Mutating an antibody Fv against the UPF0235 protein CMM34_02540

The target was CMM34_02540, a UPF0235 family protein from a Rhodospirillaceae bacterium. Its site combined the face of a C-terminal helix with the neighbouring N-terminal segment. All structures and binding outcomes here were computed, not measured.

Target sequence: MKNRPFTPIRDGILLDVRATANSSRVGLFGIYVDDHSNRSLRIAVQAPATKGDANKAIIKQLSKICGVPPSRITLIVGGTSRNKHFQVVGDPIALTQAFNLAVSSEFAIAERVAE

Starting Fv: VH: EVQLQESGPGLAKPSQTLSLTCSVTGSSITRDTWNWIRKFPGNKLEYMGYIDDGGSTYYNPSLKSQISITRDTSKNHYYLQLNSVTTEDTATYYCARIKNYKVYFDVWGTGTTVTVSS VL: DIVLTQSPASLPVSLGQRATISCRASKSLLFLGKNLLHWYQQKPGQPPKPLIYLAKNLESGVPARFSGSGSGTDFTLNIHPVEEEDAATYYCQHQFGYLATFGGGTKLEIK

Computed backbone of the complex, before any changes:
Amino acid sequence: MKNRPFTPIRDGILLDVRATANSSRVGLFGIYVDDHSNRSLRIAVQAPATKGDANKAIIKQLSKICGVPPSRITLIVGGTSRNKHFQVVGDPIALTQAFNLAVSSEFAIAERVAE
Amino acid sequence: EVQLQESGPGLAKPSQTLSLTCSVTGSSITRDTWNWIRKFPGNKLEYMGYIDDGGSTYYNPSLKSQISITRDTSKNHYYLQLNSVTTEDTATYYCARIKNYKVYFDVWGTGTTVTVSS
Amino acid sequence: DIVLTQSPASLPVSLGQRATISCRASKSLLFLGKNLLHWYQQKPGQPPKPLIYLAKNLESGVPARFSGSGSGTDFTLNIHPVEEEDAATYYCQHQFGYLATFGGGTKLEIK
Repeated sequence: MKNRPFTPIRDGILLDVRATANSSRVGLFGIYVDDHSNRSLRIAVQAPATKGDANKAIIKQLSKICGVPPSRITLIVGGTSRNKHFQVVGDPIALTQAFNLAVSSEFAIAERVAE
Repeated sequence: EVQLQESGPGLAKPSQTLSLTCSVTGSSITRDTWNWIRKFPGNKLEYMGYIDDGGSTYYNPSLKSQISITRDTSKNHYYLQLNSVTTEDTATYYCARIKNYKVYFDVWGTGTTVTVSS
Repeated sequence: DIVLTQSPASLPVSLGQRATISCRASKSLLFLGKNLLHWYQQKPGQPPKPLIYLAKNLESGVPARFSGSGSGTDFTLNIHPVEEEDAATYYCQHQFGYLATFGGGTKLEIK
């Protein structure tokens, strides 16, 4: 059970994403909770799911959120899956803070209802 | 409604280990981040450390290896131990929560005062 | 390490007037467009409670007479008009990652 979609590691964070390709909406749209109570960031992109286009668009969104260049963000698992696992290289403390702020500003209402 | 309540000995002698309990109701301590903060005579606050939702801890470097924070998830309690106390550890001790994705202490306990004197 | 300096330490004020409390940081608290500075109120015999988070946002249930402003290193908590129930000690607080730091507190007294 993962209570947060991000995990600090020695040289950055591990990040769980639930992706939506071919979306009319772009950005971070909440926390996805699966049937094992694992949490992922819900990221939507306009790019199609083919030839890695969606993955590149997701990396661009993550780069904006955490303030690191796309070259610091690597897709580890889930190249063709909606459930994707990324590594973000950087200061684990700053990266964790960046994602906390991003989630807090987007989902305060949803988190209050779910409690 | 989430409530936090500290309990402790009230008095301790120098060189003893101080042990405090935070009893949590209205939320599980397996979620969010659970902190200890103390207020000295003169009203200065000092952050002491936390235990997170997974049981990992962080301690203020100024407290070095004196401090230990643990939990009992079946009782929904978390604990503070402070080794080798001195009169300078006389304070009111608070437990406090940072709810996930918040960046501030959103709920505090009422505090328990500990006086360390010989 | 970041040091937060509050002023004044004691603030006597008349009912209905404006109270202005300052918090100054030893370095900028700005991170990705957000000021990581929060305000708490503590009345005697009560737990501290959050008032304002990220410099300017009112916590739910906090009256509109409270406001926060400032950016970078200089922050202000304003109370206008001051009411009798506002007699308390006010703290600013910063946190980046794991370590939190607090200002020295400002005791607001109704004269």

Binder residues carry H: or L: for the heavy or light chain, numbered sequentially rather than by an antibody scheme. Unprefixed residues belong to the target. The starting Fv served as the first lead.

The first candidate was H:D52→K + L:F96→I. H:D52 had grazed R4, while L:F96 in CDR-L3 lay against I93, A94 and Q97. In silico, this looked like a large downgrade. No reliable pose emerged. Lysine may have repelled R4, or isoleucine covered the helix less well than a ring.

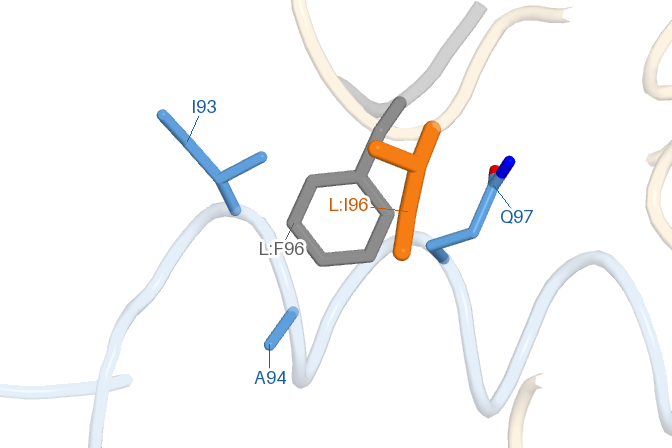
L:F96→I beside I93, A94 and Q97, with the old side chain gray, the new one orange and target residues blue. Dashes in these pictures mark polar contacts in a single prediction; the discussion ignores those that don't recur across predictions.

In H:N100→E + H:V103→I + L:F96→E, the original residues had touched R4, L101 and the I93 patch, respectively. Relative to the current lead, this was predicted to be a poorer binder. H:E100 formed a salt bridge with R39 and H:I103 shifted to the target's N100, but L:E96 only brushed Q97, and H:Y101 lost its hydrogen bonds. The new ion pair apparently could not repay these losses.

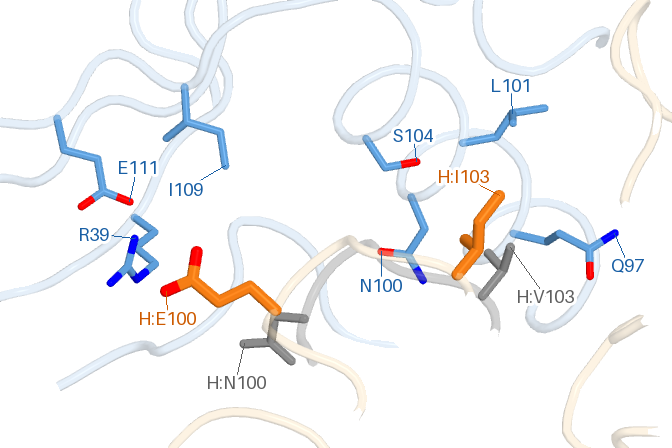
H:N100→E + H:V103→I, with target residues including R39, N100 and L101.

Next came H:D53→K + L:L54→I. H:D53 in CDR-H2 had hydrogen-bonded to N3, and L:L54 had rested on L101. Under these mutations, predicted affinity fell sharply. The complex could not be placed with confidence. Reversing a charge near the basic R4 was a plausible cause, though the leucine change could also have contributed.

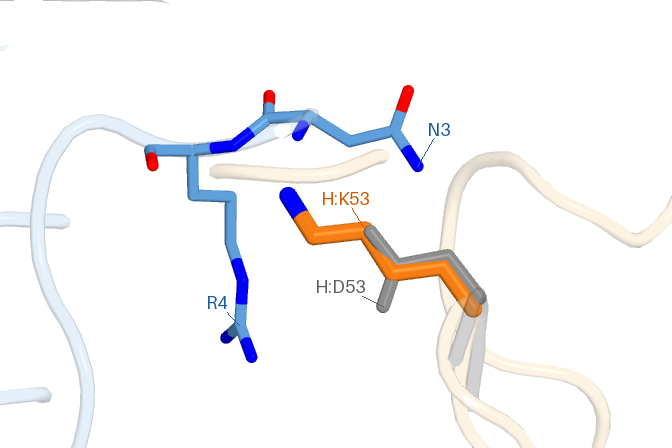
H:D53→K laid onto the earlier design's pose, near N3 and R4.

H:Y101→W + L:F31→L + L:L36→V altered both chains. H:Y101 in CDR-H3 had nestled among R4, P5, F6, I31 and V103. In CDR-L1, L:F31 had covered A94, Q97, A98 and L101, with L:L36 alongside. After these mutations, the Fv was expected to bind far more loosely. No dependable pose was found. Tryptophan may have crowded its niche, while the smaller light-chain residues offered the helix less surface.

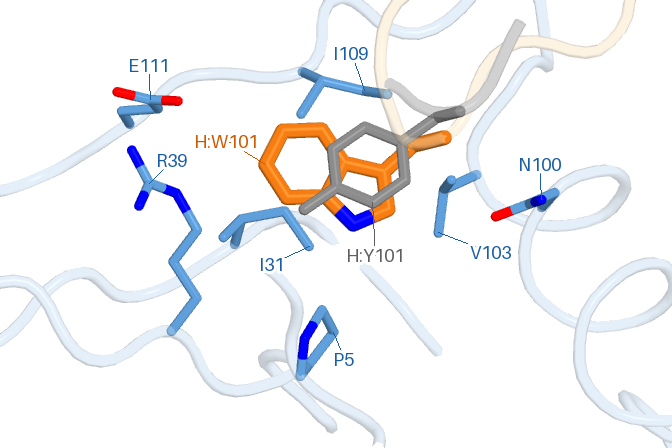
H:Y101→W, with target residues including P5, I31 and V103.

L:F31→K + L:L32→N replaced that same phenylalanine and a leucine touching A98. Modelled binding dropped steeply. L:N32 hydrogen-bonded to the backbone of I65, but L:K31 scarcely reached L101, and the H:D53 bond to N3 disappeared. Polar side chains probably suited this largely nonpolar helix face poorly.

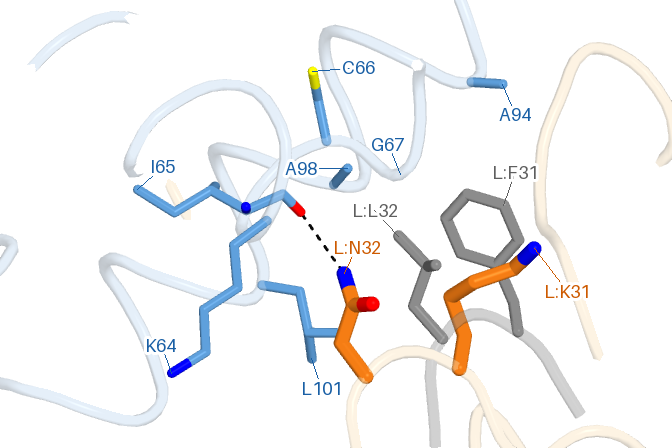
L:F31→K + L:L32→N, with target residues including I65, A94, A98 and L101.

In H:T30→Y + L:K34→H, the CDR-H1 threonine had bonded to N3 through its backbone, and the CDR-L1 lysine had leaned on L101. Checked in silico, the pair looked like an upgrade, and it became the current lead. Both contacts persisted, while H:Y101 lost a backbone hydrogen bond to S104. The contacts did not explain the gain, although a mostly neutral histidine might suit a leucine neighbour better than lysine does.

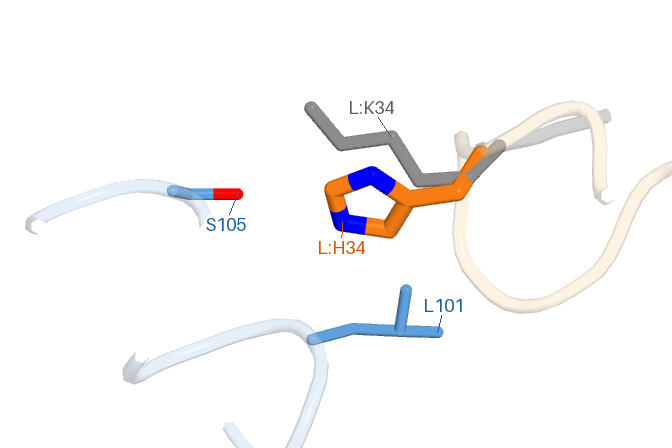
L:K34→H beside L101 and S105.

H:G54→M + H:K102→R + L:L36→F changed two residues without steady target contacts and a leucine lying on L101. Against the current lead, the candidate was a much poorer predicted binder. It yielded no trustworthy pose, so the contacts could not show which enlarged side chain was at fault.

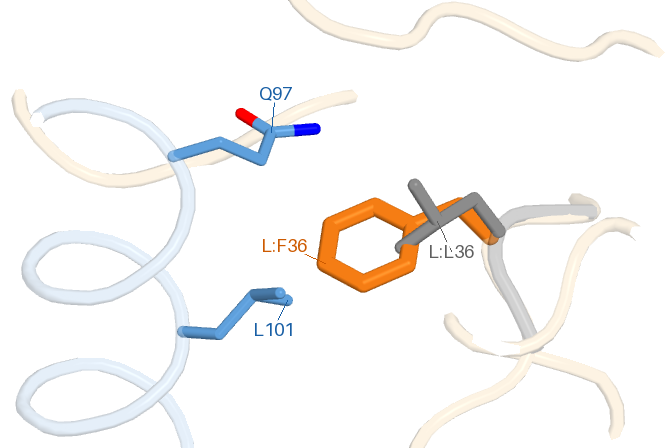
L:L36→F laid onto the earlier design's pose, near Q97 and L101.

Another candidate was H:R31→Y + L:F31→Y + L:L54→F. H:R31 had sat near the like-charged R39, L:F31 along the helix, and L:L54 on L101. Computed affinity went far down, and the pose was unresolved. Any relief of charge repulsion may have been outweighed by a hydroxyl or a bulkier ring pressing into the helix.

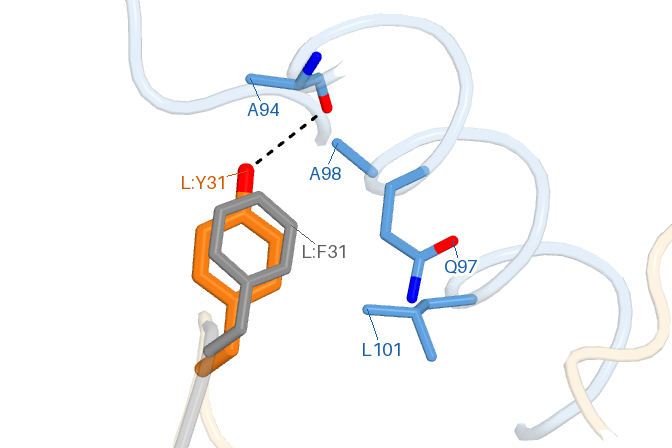
L:F31→Y beside A94, Q97, A98 and L101.

H:N100→G + L:H34→F replaced residues touching R4 and L101, respectively. Afterwards, the Fv was expected to bind more loosely. H:G100 made a backbone hydrogen bond to R4, and L:F34 met both L101 and S105. These contacts did not account for the decline, though glycine may have made CDR-H3 too flexible.

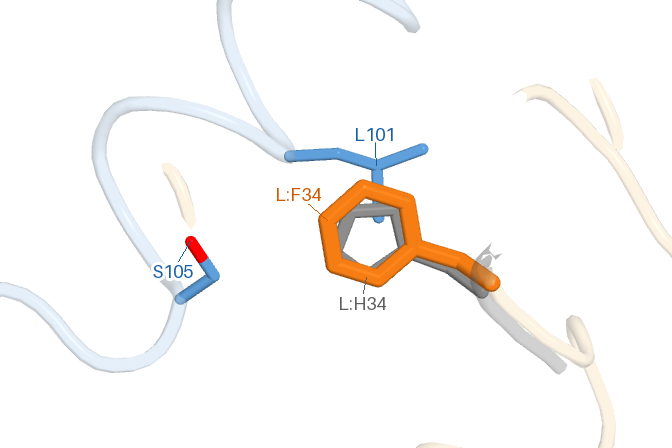
L:H34→F beside L101 and S105.

In H:K102→P + L:Q95→E, the lysine had no steady partner and the glutamine lightly touched Q97. Binding dropped heavily, per the model, and no convincing pose remained. Proline could have distorted the loop beside H:Y101, or glutamate placed an unpaired charge at the interface.

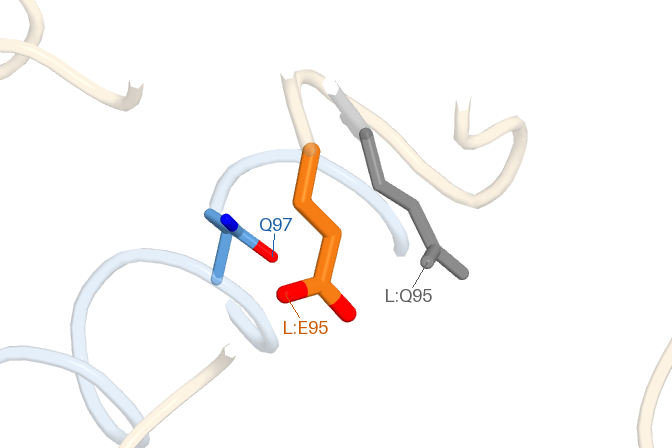
L:Q95→E beside Q97.

L:F31→M + L:F96→Y changed the two rings that spanned the helix from I93 to L101. In silico, this looked like a major downgrade. L:M31 only skimmed L101 and L:Y96 kept just A94, although H:D53 gained a salt bridge with R4. Even conservative replacements seemed unable to reproduce the fit of the phenylalanines.

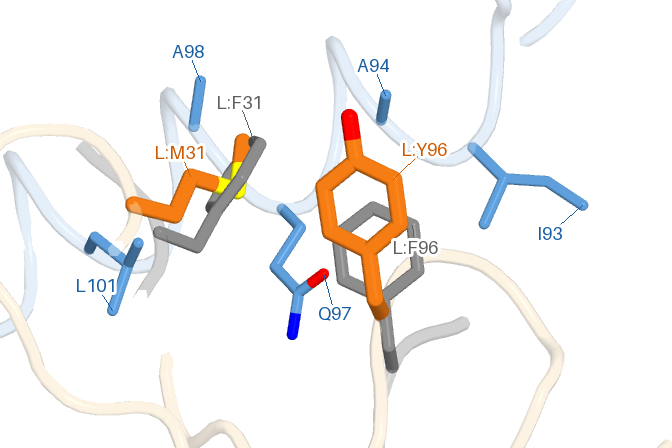
L:F31→M + L:F96→Y beside I93, A94, Q97, A98 and L101.

H:G54→M + H:G55→A replaced two CDR-H2 glycines, neither in steady contact with the target. Relative to the current lead, this was a better predicted binder, and it was carried forward. H:M54 settled on T7, H:A55 stayed clear of the target, and salt bridges appeared from H:D53 to R4 and from H:R31 to E111. Added packing and a stiffer loop may both have helped. Methionine at H:54 was evidently tolerable, despite its earlier setback in other company.

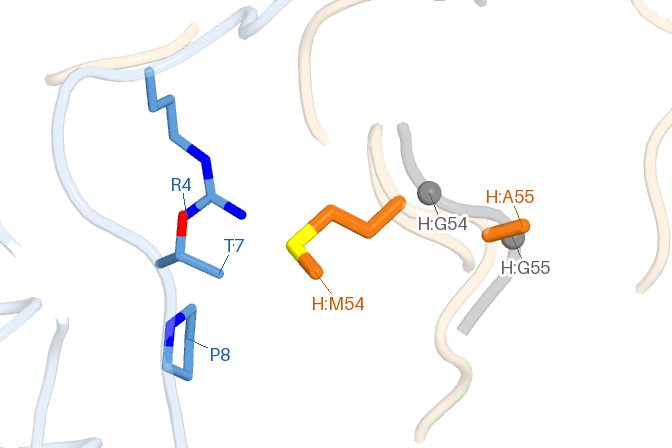
H:G54→M + H:G55→A near R4, T7 and P8.

H:Y101→V + L:L32→G shrank the tyrosine lodged among R4, P5, F6, I31 and V103, and removed the side chain touching A98. Predicted affinity fell sharply, with no reliable pose. Both mutations presumably left nonpolar surface uncovered. Together with the tryptophan result, this suggested a niche matched to tyrosine's shape.

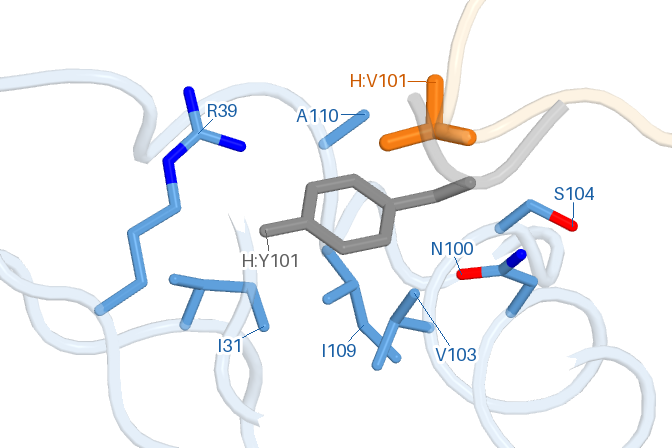
H:Y101→V, with target residues including I31, V103 and S104.

In L:N35→Y + L:L36→F + L:Y98→R, the asparagine had no steady contact, the leucine touched L101, and the tyrosine touched I93. After these mutations, the Fv was expected to bind more tightly, and it became the current lead. L:F36 reached both Q97 and L101, the L:F96 backbone bonded to Q97 in place of L:Q95's, and H:M54 extended to P8. Neither L:Y35 nor L:R98 held the target steadily, and H:V103 and L:L54 left L101. The new ring plausibly covered the helix better, though it was never tested alone. With H:M54 and L:F36 both accepted, H:K102→R became the main suspect in the earlier triple mutant.

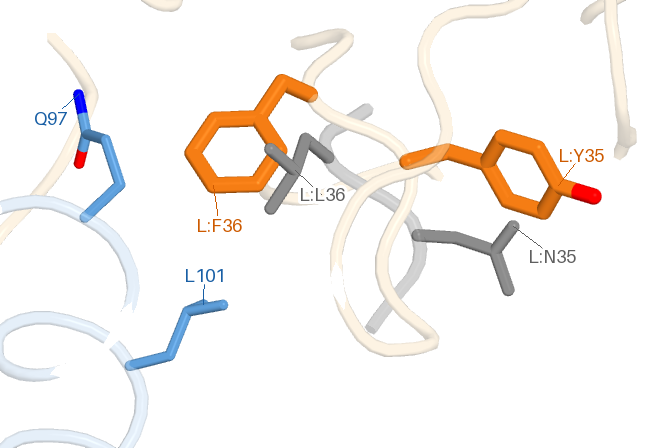
L:N35→Y + L:L36→F near Q97 and L101.

H:K99→N + H:K102→T replaced CDR-H3 lysines that had grazed E111 and the target's N100, respectively. Modelled binding dropped steeply, and the pose became uncertain. Such light contacts hardly explained the loss, so the lysines may have supported the loop's shape or charge balance.

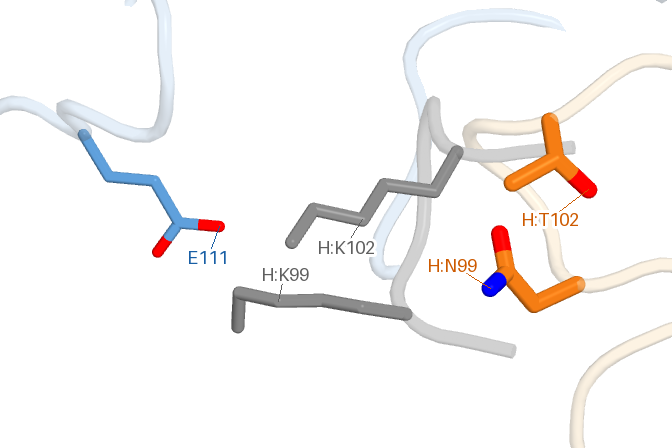
H:K99→N + H:K102→T near E111.

The best design overall thus carried H:T30→Y + H:G54→M + H:G55→A + L:K34→H + L:N35→Y + L:L36→F + L:Y98→R. It was predicted to bind far better than the starting Fv, with a confidently modelled interface in which H:Y30 also rested on M1.

Final Fv: VH: EVQLQESGPGLAKPSQTLSLTCSVTGSSIYRDTWNWIRKFPGNKLEYMGYIDDMASTYYNPSLKSQISITRDTSKNHYYLQLNSVTTEDTATYYCARIKNYKVYFDVWGTGTTVTVSS VL: DIVLTQSPASLPVSLGQRATISCRASKSLLFLGHYFLHWYQQKPGQPPKPLIYLAKNLESGVPARFSGSGSGTDFTLNIHPVEEEDAATYYCQHQFGRLATFGGGTKLEIK

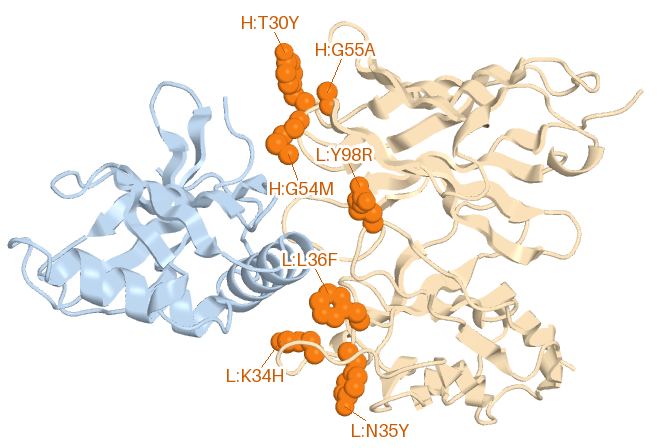
The final complex, with the target pale blue, the binder pale orange and side chains that differ from the start as orange spheres.

On the helix from I93 to L101, the predictions favored mostly nonpolar cover: phenylalanines at L:31, L:36 and L:96, leucine at L:32 and histidine at L:34. At the N-terminal segment, they favored tyrosine at H:101 among P5, F6, I31 and V103, aspartate at H:53 opposite R4, and methionine at H:54 over T7 and P8. They disfavored candidates that put lysine in CDR-H2 near R4, placed polar residues at L:31 or L:96, resized H:Y101, or replaced H:N100 or H:K102. Even close substitutes for L:F31 and L:F96 fared badly. Because every candidate combined mutations, these preferences remained inferences about individual positions.